# Mutating a nanobody against a bacterial Methionyl/Leucyl tRNA synthetase domain-containing protein

Target: MEVRNCKGCGRLFNYLGGPPLCPACVADLEKKFVEVKEYIRNNPQASVNQVSEDNDVSTKQIKQWIREERLAFTDDSPVGIECENCGAMIKTGRFCDACKSKLQNNLMSAIDKPKKVEPKKPVRDGERMRFLEK

Starting nanobody, numbered sequentially: ELQLVESGGGLVQAGGSLTVSCAASGRTLSKLAIGWSRQAPGKERELVAVIYATGILSYADTVKGRFTISRDNAKNTLYLQMNSLKPEDTAMYYCAAAKLGGDGFNYWGQGTQVTVSG

A model of the two together, with the target as the first chain:
Amino acid sequence: MEVRNCKGCGRLFNYLGGPPLCPACVADLEKKFVEVKEYIRNNPQASVNQVSEDNDVSTKQIKQWIREERLAFTDDSPVGIECENCGAMIKTGRFCDACKSKLQNNLMSAIDKPKKVEPKKPVRDGERMRFLEK
Amino acid sequence: ELQLVESGGGLVQAGGSLTVSCAASGRTLSKLAIGWSRQAPGKERELVAVIYATGILSYADTVKGRFTISRDNAKNTLYLQMNSLKPEDTAMYYCAAAKLGGDGFNYWGQGTQVTVSG
């Protein structure tokens, strides 16, 4: 058990692992996520910036939900986020399918040096995107 | 654009009571994490009270039992009722708000001075 300052509200709390947020801030974010899902259902063309402004949630948090596979860009979207291993464009999560397969195989044998792929430009928040319920 | 304007500060005798208000415009307070901070001369800002979006209230230990935070959504106004005031409560009181999932409070008012005389 470790006492830390909450990144959301700044109050001290007992940190037990996971995100650096106190239980009250975590509950607020889960309530907000439900609101954001309903917003996206009713506004399927909304951009990250539009979701952020209309729902009072940071773009950082929306991108985190995409990494957690709770939100995704549509398959036909021209934008996405980068695979954390190779930089390839993906629509949700941390790793593309190829890198997921490599990580499984490497756990069974020797670890290979990761092959570097030139990163694509990051997602621009001003472009229109669709969010799908996941 | 969100604007926060505090009012209701003043000089109060020790043991007295005072209510400060924060009027918001440009955005509704019910969609934000909102609260009060204070800064005494020569000291760092101290978070005094917060209303979380779930409705949970939180207070600094130094004010528990004496201060009450509340919100009137129809008037888009945040309140801090301060009872049993002490000279140590003398400070500039700031209303503060933040988008959820950011790094703390991003919107601040100009403050209202509360002075508690012994």
């Amino acid at each position: 058990m470790e006492v830390r300052n909450c990144k959301g509200c700044g109050r001290l709390f007992n940190y037990l692992g996971g995100p650096p947020l106190c239980p009250a801030c975590v509950a607020d974010l889960e309530k907000k996520f439900v609101e954001v899902k309903e917003y996206i259902r009713n506004n399927p063309q909304a951009s990250v910036n539009q979701v952020s402004e209309d729902n009072d949630v940071s773009t950082k948090q929306i991108k985190q939900w995409i990494r957690e596979e709770r939100l995704a860009f549509t398959d036909d979207s021209p934008v996405g986020i980068e695979c954390e291993n190779c930089g390839a464009m993906i629509k949700t999560g941390r790793f593309c399918d190829a890198c997921k397969s490599k990580l499984q195989n490497n756990l069974m044998s020797a670890i290979d040096k990761p092959k570097k792929v030139e990163p694509k430009k990051p997602v621009r928040d001003g472009e229109r995107m669709r969010f799908l319920e996941k | 654009e969100l604007q926060l304007v505090e009012s209701g500060g003043g000089l109060v005798q020790a043991g007295g009571s005072l209510t400060v208000s924060c009027a918001a415009s440009g955005r509704t307070l019910s969609k934000l994490a909102i609260g009060w901070s204070r800064q005494a001369p020569g000291k760092e800002r101290e978070l005094v009270a917060v209303i979380y979006a779930t409705g949970i209230l939180s207070y600094a230990d130094t004010v528990k039992g004496r201060f009450t935070i509340s919100r009137d959504n129809a008037k888009n106004t945040l309140y801090l009722q301060m009872n049993s005031l002490k000279p140590e409560d003398t400070a500039m009181y700031y209303c503060a708000a933040a988008k959820l999932g950011g790094d703390g409070f991003n919107y601040w008012g100009q403050g209202t001075q509360v002075t508690v005389s012994g």

All structures and binding changes below were computed by a structure prediction model, and none was measured experimentally.

## Design 1: Lys31 to Asn, Gly102 to Asp

With Lys31 to Asn in CDR1 and Gly102 to Asp in CDR3, computed binding went down relative to the starting nanobody, which remained the reference (the best design so far). Both original residues had only grazed the target: Lys31 near its Lys32, Asp54 and Asp56, and Gly102 near its Lys7, Gly8 and Ser58. The variant could not be placed reliably, so contacts did not reveal which mutation was responsible.

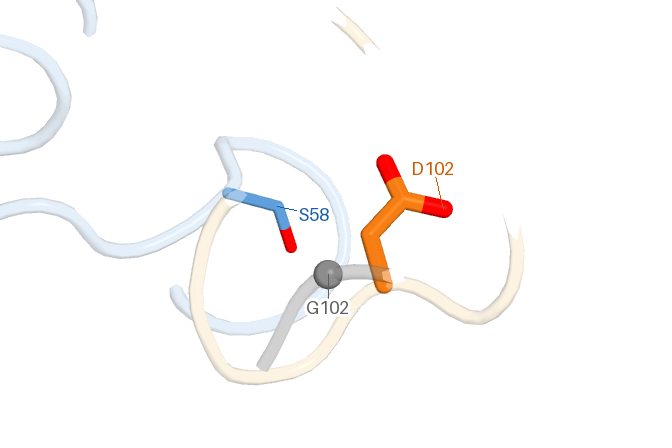
Gly102 to Asp beside target Ser58, with the old residue gray, the new one orange and the target blue. These views use one predicted model apiece and draw its polar contacts as dashes; a bond that most other predictions lack is treated as absent in the text.

## Design 2: Tyr59 to Leu

Tyr59 to Leu in CDR2 left computed binding about level, and the reference stood. The tyrosine's backbone had hydrogen-bonded to target Arg11, whereas leucine made no consistent contact. Binder Arg27 also lost its hydrogen bond to the backbone of target Glu53. Apparently neither bond counted for much here.

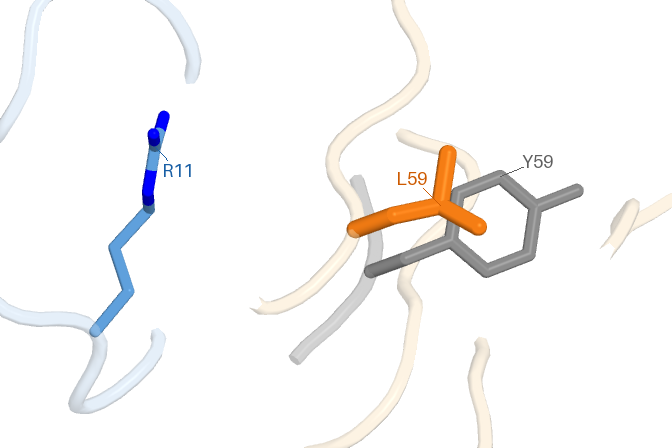
Tyr59 to Leu beside target Arg11.

## Design 3: Leu32 to Tyr, Gly102 to Asp

Pairing Leu32 to Tyr in CDR1 with Gly102 to Asp sent computed binding down, and neither was kept. Leu32 had rested against target Asp56, but the new contacts were uncertain. Because Design 1 also carried Asp102, suspicion fell on placing a carboxylate at this edge of the interface.

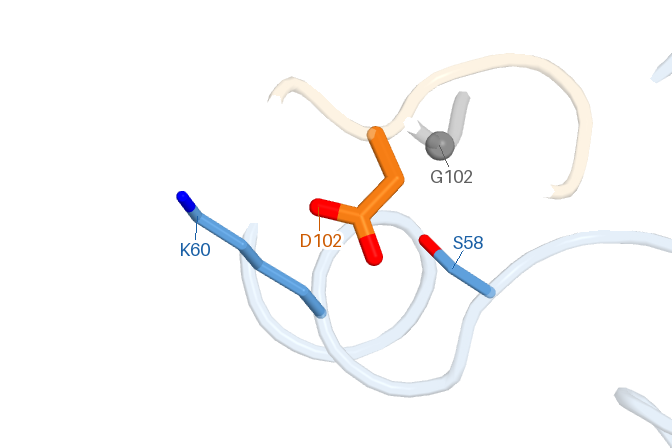
Gly102 to Asp with target Ser58 and Lys60.

## Design 4: Lys31 to Asn, Leu32 to Tyr

When Lys31 to Asn and Leu32 to Tyr were combined, computed binding went up sharply. Both new residues packed against target Asp56 and hydrogen-bonded to it, where lysine had only brushed it and leucine had offered packing alone. Binder Leu100 lost its backbone hydrogen bond to that aspartate.

An amide and an aromatic ring seemed to fit better around Asp56, although their contributions could not be separated. Each had fared poorly alongside Asp102, which strengthened the case against that residue. This design became the reference.

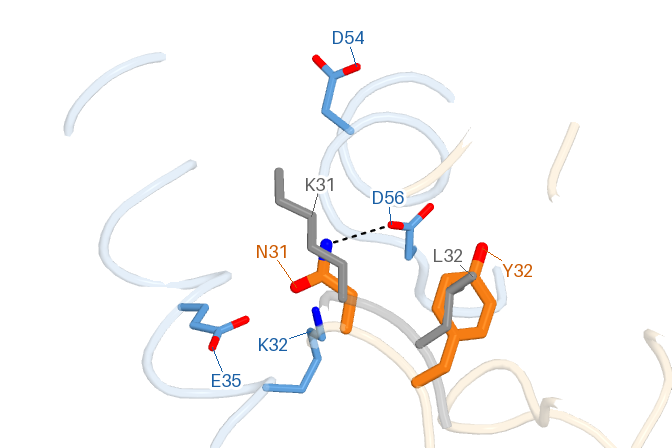
Lys31 to Asn and Leu32 to Tyr with target Lys32, Glu35, Asp54 and Asp56.

## Design 5: Ser58 to Ile, Asp103 to Ala

Ser58 to Ile in CDR2 and Asp103 to Ala in CDR3 drove computed binding far down. Binder Ser58 had packed against and hydrogen-bonded to target Arg11, while Asp103 had formed a salt bridge with target Lys60. No dependable complex emerged, but nonpolar side chains can supply neither polar interaction, so either loss could have mattered.

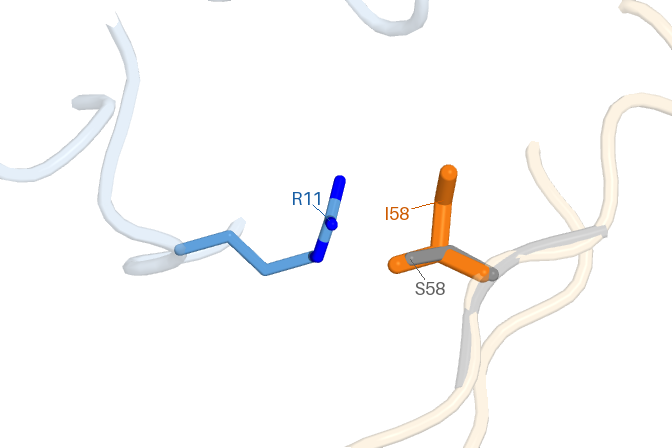
Ser58 to Ile near target Arg11, with the variant overlaid on the reference pose.

## Design 6: Thr54 to Tyr

The single CDR2 mutation Thr54 to Tyr brought computed binding down steeply. Threonine had nestled against Ala27, Asp28 and Lys31 on a target helix, hydrogen-bonding to Asp28 through both backbone and side chain. The variant's placement was uncertain. Tyrosine also has a hydroxyl, but carries it at the end of a large ring, probably too bulky for so close an approach.

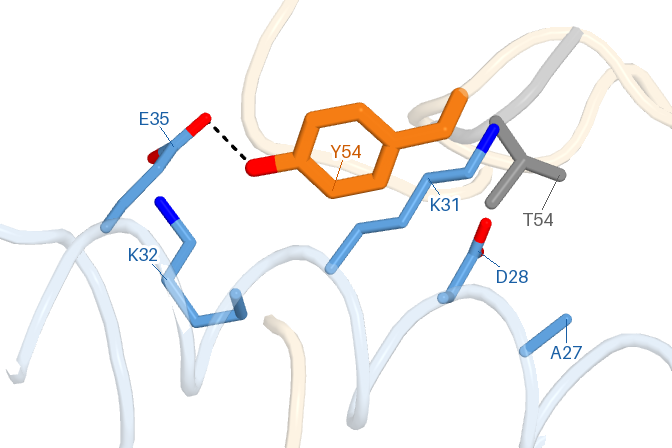
Thr54 to Tyr with target Ala27, Asp28, Lys31, Lys32 and Glu35.

## Design 7: Arg27 to Tyr, Tyr52 to Ala

After Arg27 to Tyr in CDR1 and Tyr52 to Ala in CDR2, computed binding went far down. In the reference, Arg27 had formed salt bridges with target Glu53 and Asp56, and Tyr52 had covered target Cys9, Ala24, Cys25 and Asp28. Removing both a complementary charge and a broad packing surface plausibly explained the fall, though there was no trustworthy structure to check.

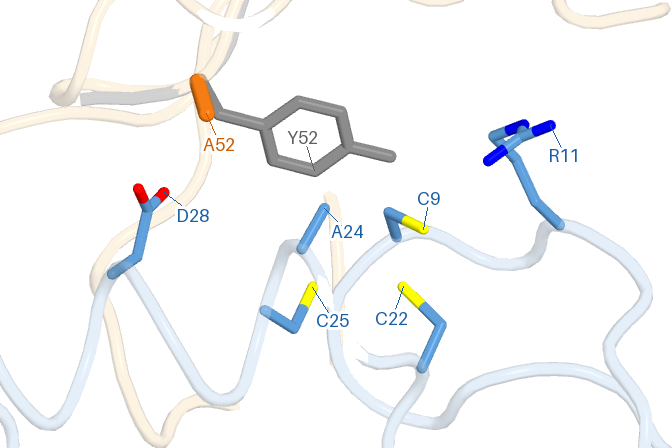
Tyr52 to Ala overlaid on the reference pose, among target residues including Cys9, Ala24, Cys25 and Asp28.

## Design 8: Tyr32 to Asp, Asp103 to Ser

Tyr32 to Asp together with Asp103 to Ser took computed binding down by a wide margin. The binding mode was unresolved, leaving the old contacts as the only guide. The first mutation replaced a ring with a negative charge beside target Asp56, where repulsion was likely. The second removed the charge that had paired with target Lys60.

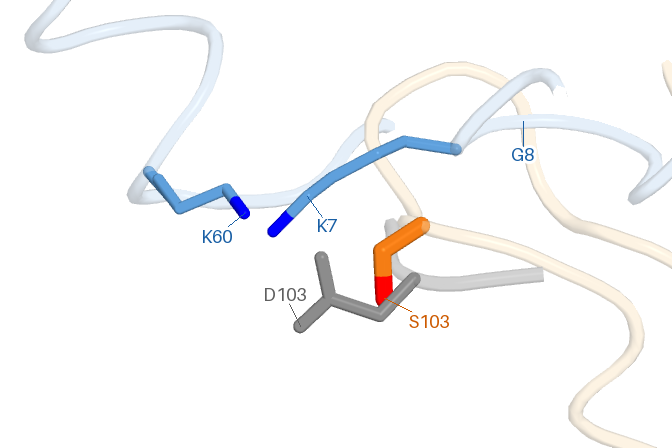
Asp103 to Ser overlaid on the reference pose, with target Lys7, Gly8 and Lys60.

## Design 9: Gly102 to Ser

With Gly102 to Ser alone, computed binding went up, and this design replaced Design 4 as the reference. Serine only skimmed target Lys7, Gly8 and Ser58, so the contacts did not explain the gain. A small, neutral side chain may have steadied CDR3 without introducing aspartate's charge.

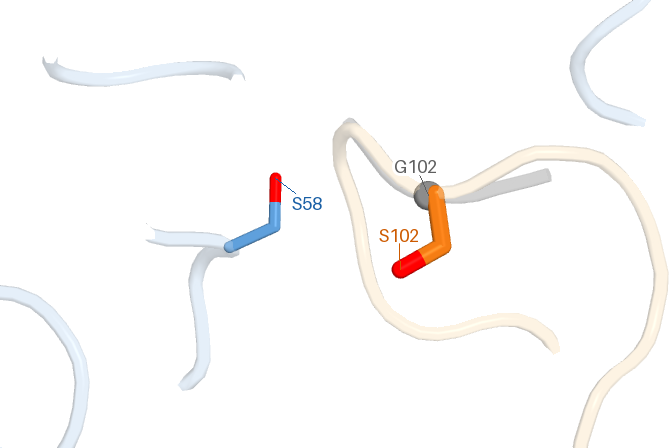
Gly102 to Ser beside target Ser58.

## Design 10: Thr54 to Ile, Ser58 to Asn

Two CDR2 mutations, Thr54 to Ile and Ser58 to Asn, pushed computed binding far down from the new reference. Isoleucine is branched like threonine but lacks the hydroxyl that had bonded to target Asp28. Asparagine is polar but longer than serine, and may have been poorly positioned for target Arg11. Without a reliable complex, both explanations remained tentative.

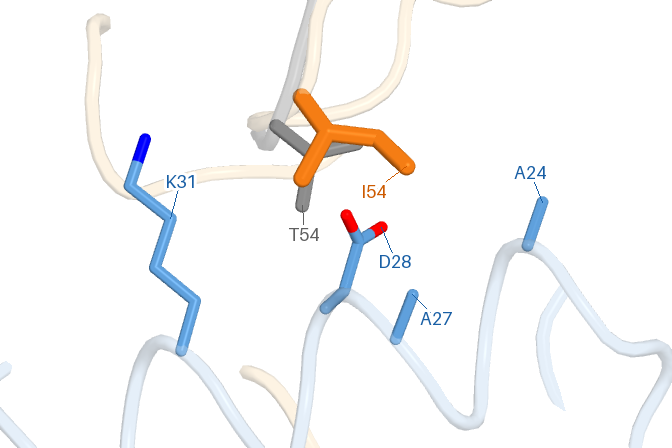
Thr54 to Ile with target Ala24, Ala27, Asp28 and Lys31.

## Design 11: Ala33 to His, Lys99 to Met

On combining Ala33 to His in CDR1 with Lys99 to Met in CDR3, computed binding went down heavily. Ala33 had lain just within reach of target Asp28, and Lys99 had packed against target Asp56 and Val57. The variant found no convincing position. Histidine may have crowded the target helix, or methionine may have given up a useful positive charge near Asp56.

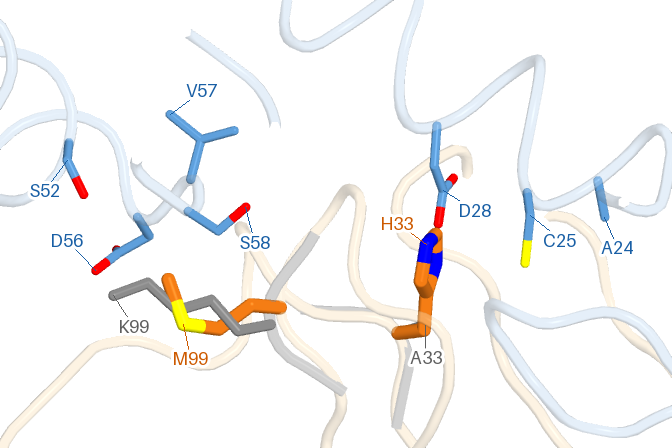
Ala33 to His and Lys99 to Met overlaid on the reference pose, with target residues including Asp28, Asp56 and Val57.

## Design 12: Ser58 to Ala, Gly104 to Ala

Ser58 to Ala in CDR2 and Gly104 to Ala in CDR3 sent computed binding sharply down, leaving the geometry uncertain. The first deleted the hydroxyl facing target Arg11. Gly104 had made backbone-to-backbone hydrogen bonds with target Lys7 and Gly8. Alanine retains those backbone groups, but its methyl may have hindered the loop shape needed to use them.

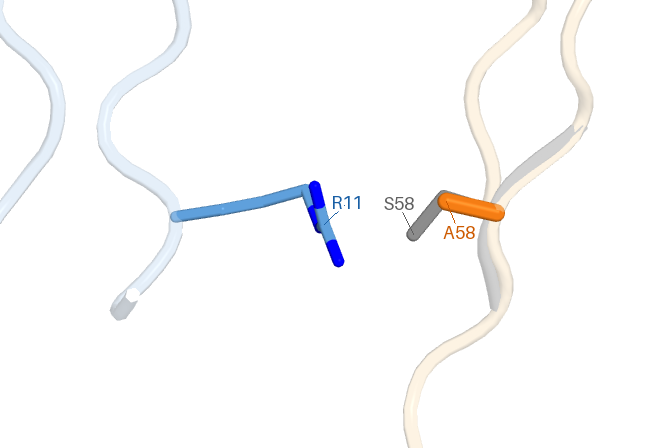
Ser58 to Ala overlaid on the reference pose, beside target Arg11.

## Design 13: Ala33 to Asn, Thr54 to Ile

With Ala33 to Asn and Thr54 to Ile, computed binding again went far down, and the complex was poorly defined. Both positions had faced target Asp28. As in Design 10, the threonine hydroxyl was lost, and as in Design 11, position 33 grew larger. Either could have disturbed the fit against the helix.

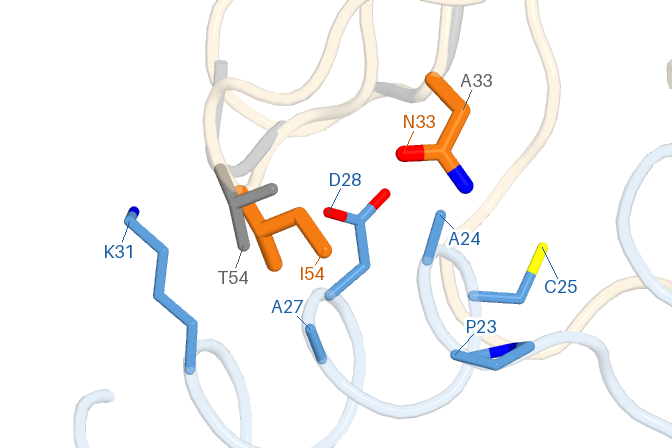
Ala33 to Asn and Thr54 to Ile overlaid on the reference pose, with target residues including Ala24, Ala27, Asp28 and Lys31.

## Design 14: Ser58 to Asn, Ser102 to Asp

Ser58 to Asn plus Ser102 to Asp brought computed binding a long way down, so Design 9 remained the reference. Asn58 still lay against target Arg11 but lacked serine's hydrogen bond, and binder Tyr32 lost its hydrogen bond to target Asp56. Asp102 made only glancing contact. Both mutations had appeared in earlier losing pairs, and neither could be blamed alone.

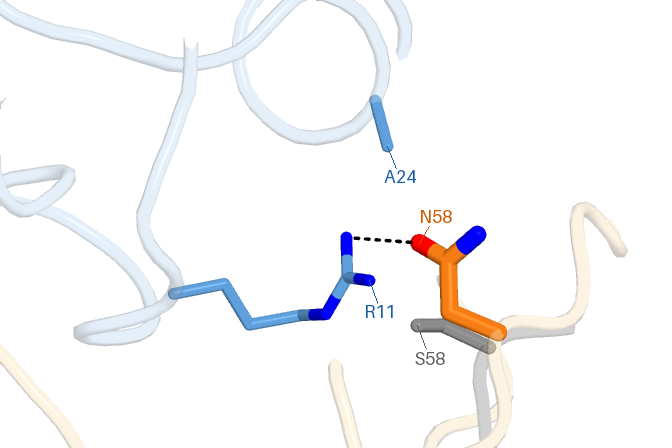
Ser58 to Asn with target Arg11 and Ala24.

## Design 15: Tyr32 to Phe, Ala98 to His

When Tyr32 to Phe in CDR1 accompanied Ala98 to His in CDR3, computed binding went up, and both were kept. Phenylalanine preserved the packing against target Asp56 without the hydrogen bond, suggesting that the ring mattered more than its hydroxyl. Where alanine had scarcely reached target Gly8, histidine packed against it and hydrogen-bonded to its backbone.

Elsewhere, binder Asp103 gained a salt bridge with target Lys7, while binder Tyr52 lost its packing against target Cys25. Closer engagement of the target's Lys7 and Gly8 was a plausible source of the gain, but neither mutation was tested alone.

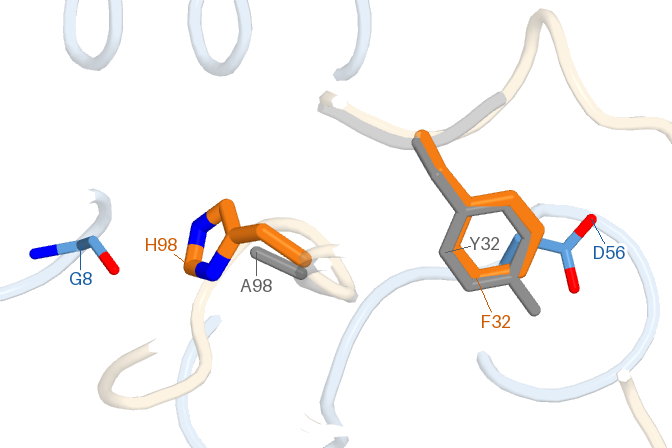
Tyr32 to Phe and Ala98 to His with target Gly8 and Asp56.

## The mutations carried forward

Design 15 ranked best overall, with computed binding far above the start and a confidently predicted interface. Its net mutations were Lys31 to Asn, Leu32 to Phe, Ala98 to His and Gly102 to Ser.

Final nanobody: ELQLVESGGGLVQAGGSLTVSCAASGRTLSNFAIGWSRQAPGKERELVAVIYATGILSYADTVKGRFTISRDNAKNTLYLQMNSLKPEDTAMYYCAAHKLGSDGFNYWGQGTQVTVSG

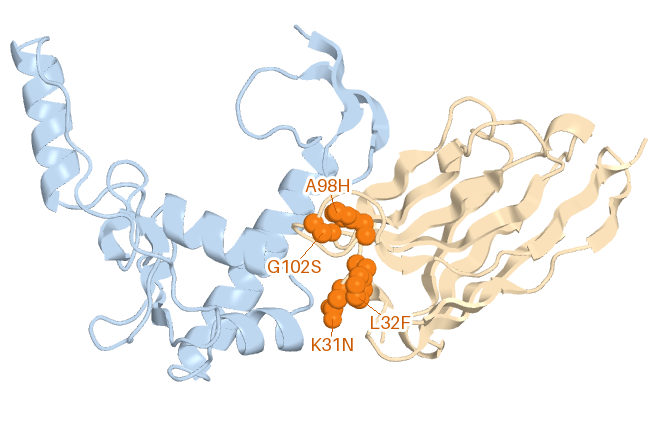
The final complex, with the target pale blue, the binder pale orange and side chains that differ from the start as orange spheres.

## What the predictions favored

Around target Asp56, the predictions favored a neutral hydrogen-bonding residue at binder position 31 together with an aromatic ring at 32. Binder Arg27 supplied positive charge toward target Glu53 and Asp56, with binder Lys99 packed alongside.

At the target helix bearing Asp28, they favored the binder's broad Tyr52 ring and compact, hydroxyl-bearing Thr54. Target Arg11 was best matched by the binder's small, polar Ser58.

In CDR3, the preferred combination was His98 against target Gly8, a small neutral Ser102, and an acidic Asp103 pairing with target Lys7 and Lys60. Backbone hydrogen bonds linked binder Leu100 and Gly101 to target Ser58, and binder Gly104 to target Lys7 and Gly8.

The clearest mutation to avoid was Thr54 to Tyr, which lowered predicted binding by itself. Paired mutations argued less directly against aspartate at binder positions 32 or 102, isoleucine at 54, larger residues at 33 or 104, and replacing Arg27, Tyr52, Ser58, Lys99 or Asp103.